# Designing a nanobody against CIC11C00000002509

The target was CIC11C00000002509 from [Candida] intermedia.

Target sequence: MDAASVRVNSTTLREFAGRIVRVVGKVESFDGASELARLNAGGPVDVLVPPGSHLEEGKIYEIIGKASVSDFKINAYSMLEVSDNTNLDVANKLATYVQKVPELFYST

Starting nanobody, numbered sequentially like the target: QVQLQESGGGLVQAGGSLRLSCAASGTSDSFMWMGWYRQAPGKERELVAGIYLGGNANYADSVKSRFTISRDNAKNTVYLQMNSLKPEDTAVYYCAARDLDRPGYTYWGQGTQVTVSS

Computed backbone of the complex, before any changes:
């Protein structure tokens, strides 16, 4: 478990710029020349991958990385393909609910 | 300031082996990605191998099964074991690294010459 990561989606990502974030999304496009992937995680999320990496279009990944403060792209260091049966609606709602009731998801 | 220093290059006969090392100094942080590029005269620099902080590695097709990349995160050092070397592997090999705080920015070493004679 990455104790520093915050679960986000497209609509909550901006609030966690500069943080290590975790997002689950389906790859809509990947451009190896620019090292950029576009995922759908309740909307578009851009992910920068290390050189030589490849994300398959249509597959679902869990991405962990640092959210850029300047353009909100995720500079990824972990990319795990997850089951095609993963419920993206539930994952997106969970990321949203973490922001609305943070005391339920973070001990304070 | 971050500096990357390659070592282990040299002249070797075809079929031989070399092990390249690259040590990072000027930072206490581990890099999210470290890797090796090479550039032969008259050719574009190409990625040879890369390794994530978590240990996953990728390789160019031309070196797959012959080269192995590894890293020692405590020493901020990356290694490239090159086996079954061919004359077409002759190039200057450059160490590269990326950190979490400078997206898109690559730190580069000065390069080390590898020459494979037939």
């Amino acid at each position: 478990m990455d104790a520093a990561s915050v679960r986000v989606n497209s609509t909550t990502l901006r609030e966690f710029a500069g943080r290590i974030v975790r997002v689950v999304g389906k790859v809509e496009s990947f451009d190896g020349a620019s090292e950029l992937a576009r995922l759908n995680a309740g909307g578009p999320v851009d992910v920068l991958v290390p050189p030589g990496s490849h994300l398959e279009e249509g597959k679902i990944y869990e991405i962990i990385g640092k959210a850029s403060v300047s353009d909100f792209k995720i500079n990824a260091y972990s990319m795990l393909e997850v089951s095609d049966n993963t419920n993206l609606d539930v994952a997106n709602k969970l990321a949203t609910y973490v922001q609305k009731v943070p005391e339920l998801f973070y001990s304070t | 300031q971050v500096q990357l220093q390659e070592s282990g290059g040299g002249l070797v006969q075809a079929g031989g082996s070399l092990r390249l090392s690259c040590a990072a100094s000027g930072t206490s942080d581990s890099f999210m990605w470290m890797g090796w590029y090479r550039q032969a005269p008259g050719k574009e620099r190409e990625l040879v191998a890369g390794i994530y902080l978590g240990g996953n590695a990728n390789y160019a097709d031309s070196v797959k099964s012959r080269f192995t990349i590894s890293r020692d995160n405590a020493k901020n050092t990356v290694y490239l074991q090159m086996n079954s070397l061919k004359p077409e592997d002759t190039a200057v090999y450059y160490c590269a690294a990326r950190d979490l705080d400078r997206p898109g920015y690559t730190y580069w070493g000065q390069g080390t010459q590898v020459t494979v004679s037939s």

All structures and changes in binding described here were computed, and none was checked by experiment.

## Candidate 1: W33V and R98Y

The modeling suggested that W33V in CDR1 and R98Y in CDR3 together loosened binding relative to the starting nanobody. Neither sequence could be placed reliably on the target, so contacts offered no explanation. The starting design remained the running best.

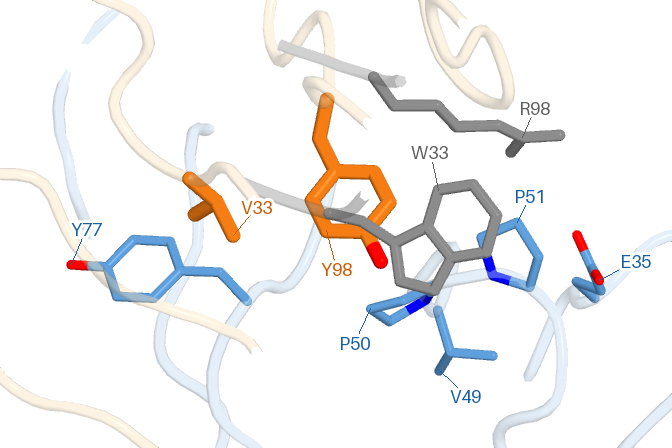
W33V and R98Y are shown with target Glu35, Pro50, Pro51 and Tyr77, with old side chains gray, new ones orange and target residues blue. In every panel, a dashed line is a polar contact in that particular model; some don't hold up in repeat predictions, and the text doesn't count them.

## Candidate 2: Y52D

With Y52D in CDR2, the binder was predicted to bind more avidly. A credible binding orientation emerged, although the new Asp52 only grazed target Tyr77. Removing a bulky, rigid ring may therefore have mattered more than adding a charge. This candidate became the running best.

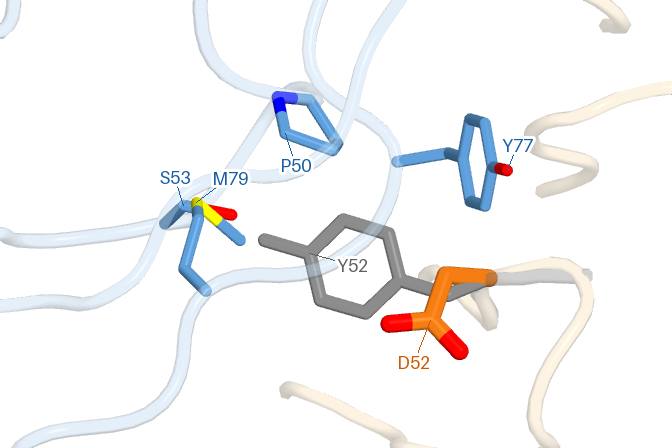
Y52D is shown with target Pro50, Tyr77 and Met79.

## Candidate 3: R98K

With R98K in CDR3, the binder's hold was expected to loosen. Its Arg98 had formed a salt bridge with target Glu35 and rested against target Pro51, whereas the lysine variant had no reliable placement. Positive charge alone seemed insufficient, perhaps because lysine lacks arginine's reach and flat guanidinium group. Arg98 was kept.

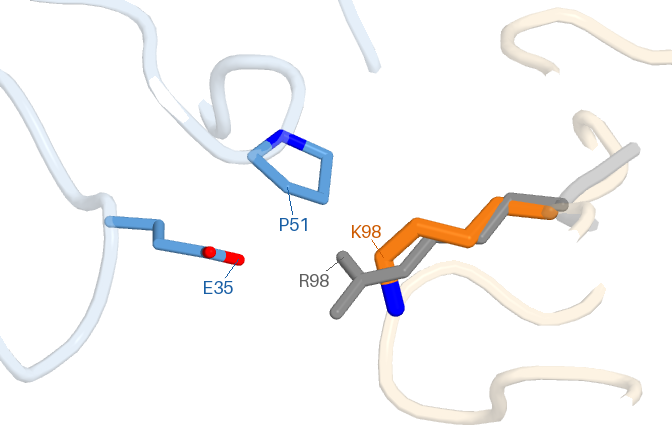
R98K is shown with target Glu35 and Pro51.

## Candidate 4: D101S

The modeling suggested that D101S in CDR3 weakened binding. The binder's Asp101 had made a salt bridge with target Lys66, and with serine the complex became uncertain. Serine may have been too short to engage the lysine. Asp101 stayed.

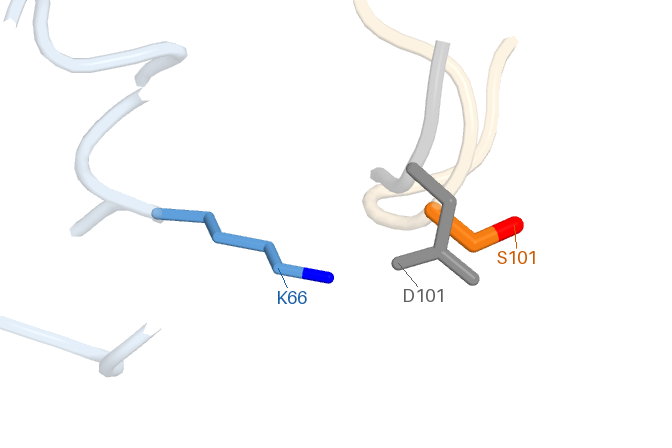
D101S is shown with target Lys66.

## Candidate 5: L100F and P103T

With L100F and P103T in CDR3, the binder was predicted to bind less avidly. Its Leu100 had packed against target Lys66 and Tyr77 and made a backbone hydrogen bond to target Asn75, against which its Pro103 also lay. No dependable orientation remained. A larger ring or a less constrained loop could have been responsible, and both mutations were dropped.

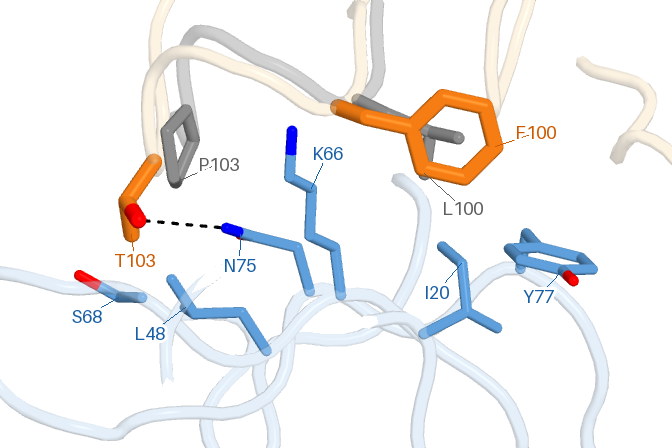
L100F and P103T are shown with target Lys66, Asn75 and Tyr77.

## Candidate 6: D52M and A57T

With D52M and A57T in CDR2, the modeled hold tightened greatly. Where the binder's Asp52 had merely brushed target Tyr77, Met52 nestled against target Pro50, Tyr77, Ser78 and Met79. A flexible, nonpolar side chain plausibly suited this largely hydrophobic patch.

The surrounding loop also engaged. The binder's Leu53 packed against target Tyr77, its Gly54 formed a backbone-to-backbone hydrogen bond with that tyrosine, and its Asn56 hydrogen-bonded to the backbone of target Met79. Binder position 57 made no lasting contact before or after, although an indirect contribution could not be excluded. Both mutations entered the running best.

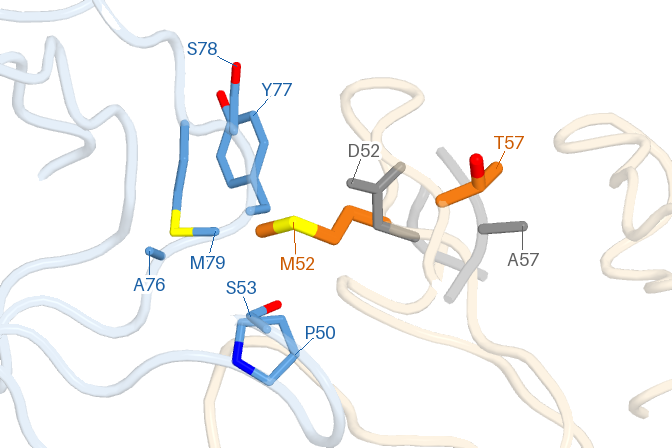
D52M and A57T are shown with target Pro50, Tyr77, Ser78 and Met79.

## Candidate 7: L53S and L100R

The modeled complex suggested that L53S and L100R loosened binding considerably. The binder's Ser53 gave up most of leucine's contact with target Tyr77. Its Arg100 replaced Leu100's packing and backbone hydrogen bond with a positive charge close to target Lys66, where repulsion was likely. New packing between binder Met32 and that lysine evidently did not compensate. Both leucines were retained.

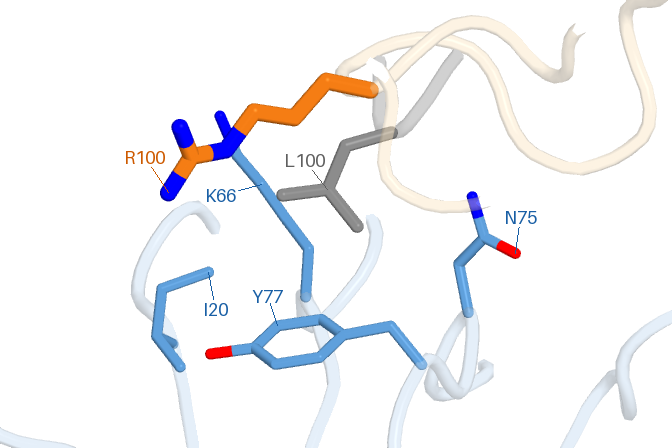
L100R is shown with target Ile20, Lys66, Asn75 and Tyr77.

## Candidate 8: W33Y and G54D

With W33Y and G54D, the binder was predicted to bind much less avidly. Its Tyr33 lay against target Pro50 and Pro51, as tryptophan had. Its Asp54, however, lost glycine's backbone hydrogen bond and only skimmed target Tyr77 and Ser78.

Binder Met52 lost its packing on those same residues, and binder Asn56 released target Met79, although binder Asn58 gained a hydrogen bond to the backbone of target Pro51. The pattern suggested a displaced CDR2, without separating the effects of the mutations. Neither was kept.

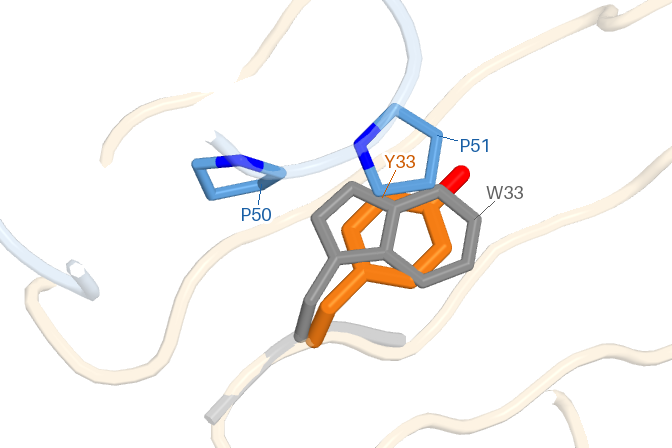
W33Y is shown with target Pro50 and Pro51.

## Candidate 9: M52Y

With M52Y, the binder's hold was expected to loosen sharply. Restoring the original tyrosine replaced Met52's snug fit between target Pro50 and the Tyr77–Met79 strand with an uncertain complex. Because binder Thr57 was still present, the comparison isolated the value of methionine over tyrosine, whose ring probably could not adapt to the site. Met52 stayed.

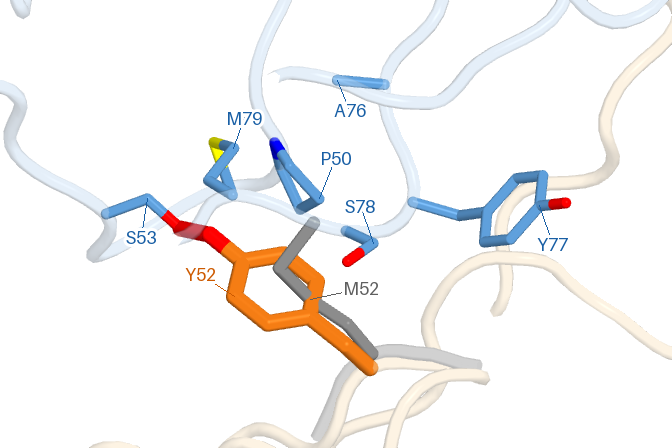
M52Y is shown with target Pro50, Tyr77, Ser78 and Met79.

## Candidate 10: N56M

The modeled complex suggested that N56M weakened binding greatly. Lacking asparagine's amide, the binder's Met56 could not hydrogen-bond to the backbone of target Met79 and hardly met that residue. Binder Met52 also lost its packing on target Ser78, while binder Leu53 and Gly54 lost their contacts with target Tyr77. Asn56 thus appeared to anchor the loop, and it was retained.

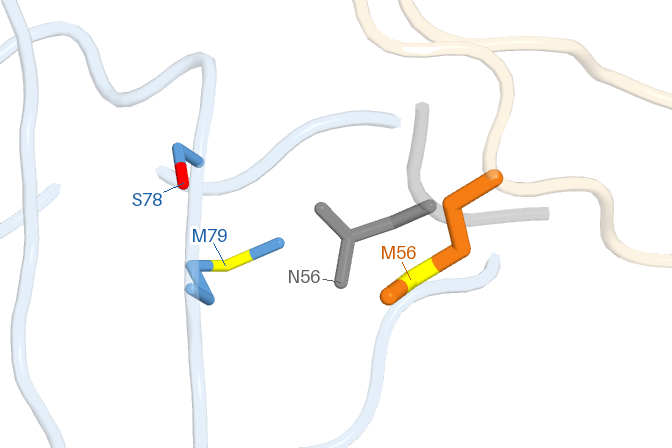
N56M is shown with target Ser78 and Met79.

## Candidate 11: W33Y, M52P, N58G and L100V

With W33Y, M52P, N58G and L100V, the binder was predicted to bind far less avidly. No reliable orientation survived. The mutations altered contacts in every CDR, including binder Asn58's packing and hydrogen bond with target Gly52. Proline and glycine may also have reshaped CDR2, but no individual cause could be assigned. The running best was unchanged.

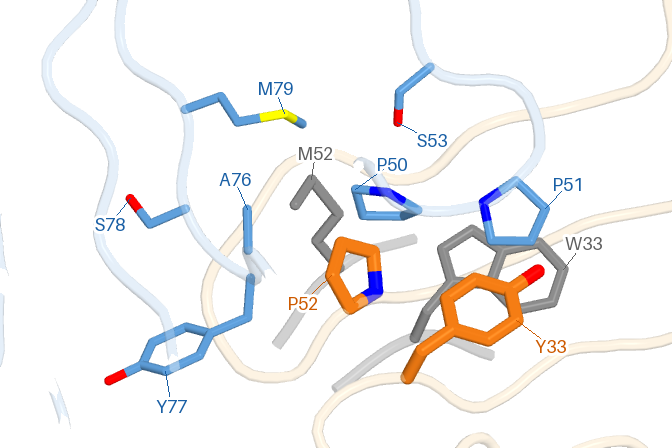
M52P and W33Y are shown with target Pro50, Pro51, Tyr77 and Met79.

## Candidate 12: M32N, M52Y, R98H and L100I

With M32N, M52Y, R98H and L100I, the computed hold loosened markedly. The binder could no longer be positioned with confidence. Its Met32 had packed against target Tyr77, and its Arg98 had paired with target Glu35, a role poorly suited to the shorter, mostly neutral histidine. Since M52Y alone had been very damaging in the models, little could be inferred about the other mutations. All were discarded.

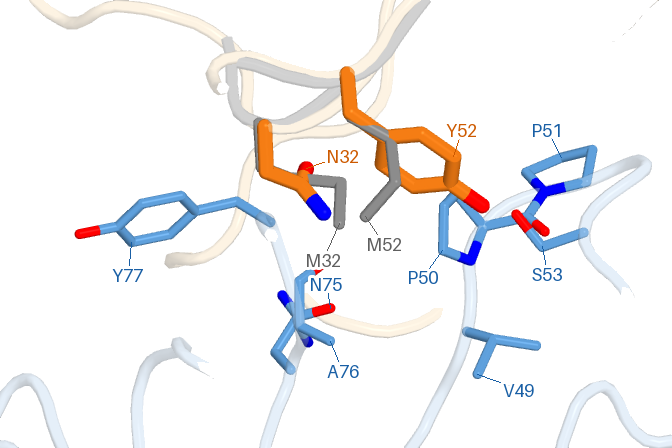
M52Y and M32N are shown with target Pro50, Pro51 and Tyr77, with the variant laid onto the earlier design's pose.

## Candidate 13: L53F, G54K, N56R and L100K

The modeling suggested that L53F, G54K, N56R and L100K loosened binding substantially. The mutations replaced binder residues that had gripped target Tyr77 and Met79, and no credible complex resulted. Larger side chains may have crowded CDR2, while binder Lys100 risked repelling target Lys66. None was carried forward.

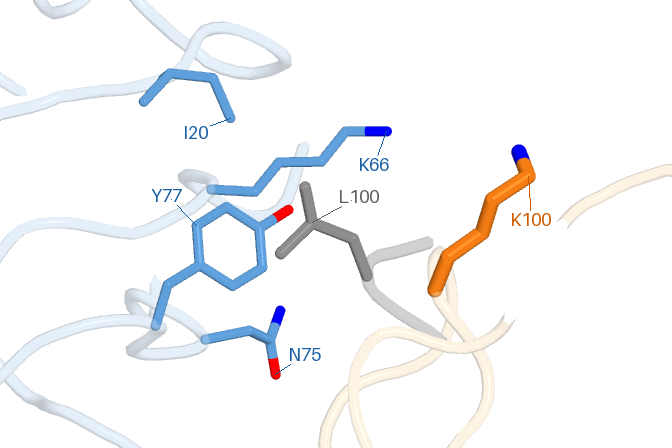
L100K is shown with target Ile20, Lys66, Asn75 and Tyr77.

## Candidate 14: G54I

With G54I, the binder was predicted to bind much less avidly. Its Ile54 packed against target Ser78 but lost the backbone hydrogen bond to target Tyr77. Also lost were the contacts of binder Met52 with target Ser78, binder Leu53 with target Tyr77, and binder Asn56 with target Met79. As with aspartate, a side chain here seemed to keep the loop from settling against the strand. Gly54 stayed.

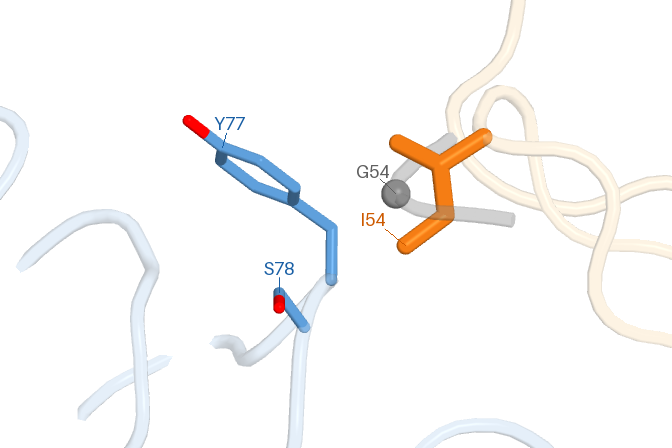
G54I is shown with target Tyr77 and Ser78.

## Candidate 15: W33L and R98T

With W33L and R98T, the binder's hold was expected to weaken severely. Its Trp33 had covered target Pro50 and Pro51, and its Arg98 had linked target Glu35 and Pro51. The variant had no trustworthy placement, plausibly because it lacked both the aromatic face and the salt bridge. Both mutations were dropped.

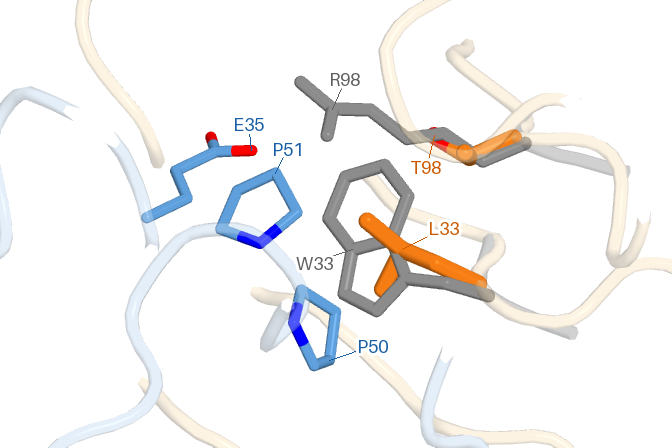
W33L and R98T are shown with target Glu35, Pro50 and Pro51, with the variant laid onto the earlier design's pose.

## Candidate 16: M32S, D99Q, D101N and P103Q

The modeled complex suggested that M32S, D99Q, D101N and P103Q tightened binding. In CDR3, binder Gln99 made a backbone hydrogen bond to target Asn75, which aspartate had only brushed. Binder Asn101 exchanged the salt bridge to target Lys66 for a hydrogen bond, hinting that reach mattered more than charge. Binder Gln103 turned proline's glancing contacts with target Leu48 and Asn75 into packing and hydrogen-bonded to the backbone of target Lys73.

In CDR1, binder Ser32 gave up methionine's packing on target Tyr77, while in CDR2 Met52 gained contact with target Ala76. No mutation could be credited alone, and all were carried forward.

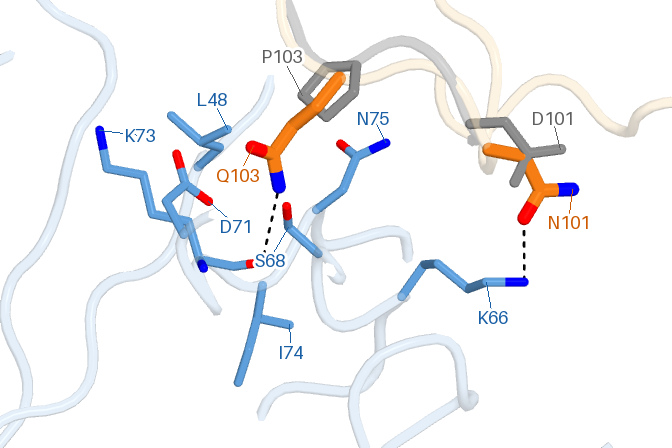
P103Q and D101N are shown with target Leu48, Lys66, Lys73 and Asn75.

## The final design

Candidate 16 was the best overall, carrying M32S, Y52M, A57T, D99Q, D101N and P103Q relative to the start. It had a confidently modeled interface and far better predicted binding than the starting nanobody.

Final sequence: QVQLQESGGGLVQAGGSLRLSCAASGTSDSFSWMGWYRQAPGKERELVAGIMLGGNTNYADSVKSRFTISRDNAKNTVYLQMNSLKPEDTAVYYCAARQLNRQGYTYWGQGTQVTVSS

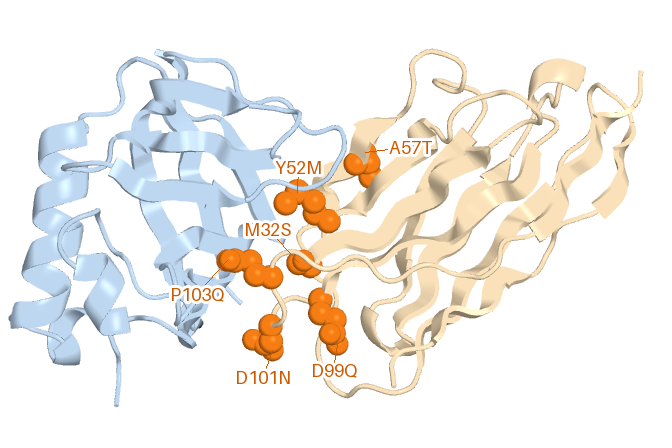
The final complex is shown with the target pale blue, the binder pale orange and side chains that differ from the start as orange spheres.

## What the predictions favored

Along the target's Tyr77–Met79 strand, the predictions favored a close-fitting CDR2, with flexible, nonpolar Met52, Leu53 for packing, Gly54 for backbone pairing and the amide of Asn56 as an anchor. The target's Pro50–Gly52 loop was covered by binder Trp33, Asn58 and framework Leu47, while target Glu35 favored arginine at binder position 98, even over lysine.

Elsewhere in CDR3, the favored arrangement set nonpolar Leu100 against target Ile20, Lys66 and Tyr77. Binder Gln99, Asn101 and Gln103 supplied hydrogen bonds to target Asn75, Lys66 and Lys73, although these neutral amides were tested only as a group.

The predictions argued against tyrosine at binder position 52, a side chain at 54, loss of the hydrogen-bonding group at 56 and serine at 101. Positive charge at binder position 100, beside target Lys66, also appeared worth avoiding, though it was never tested alone.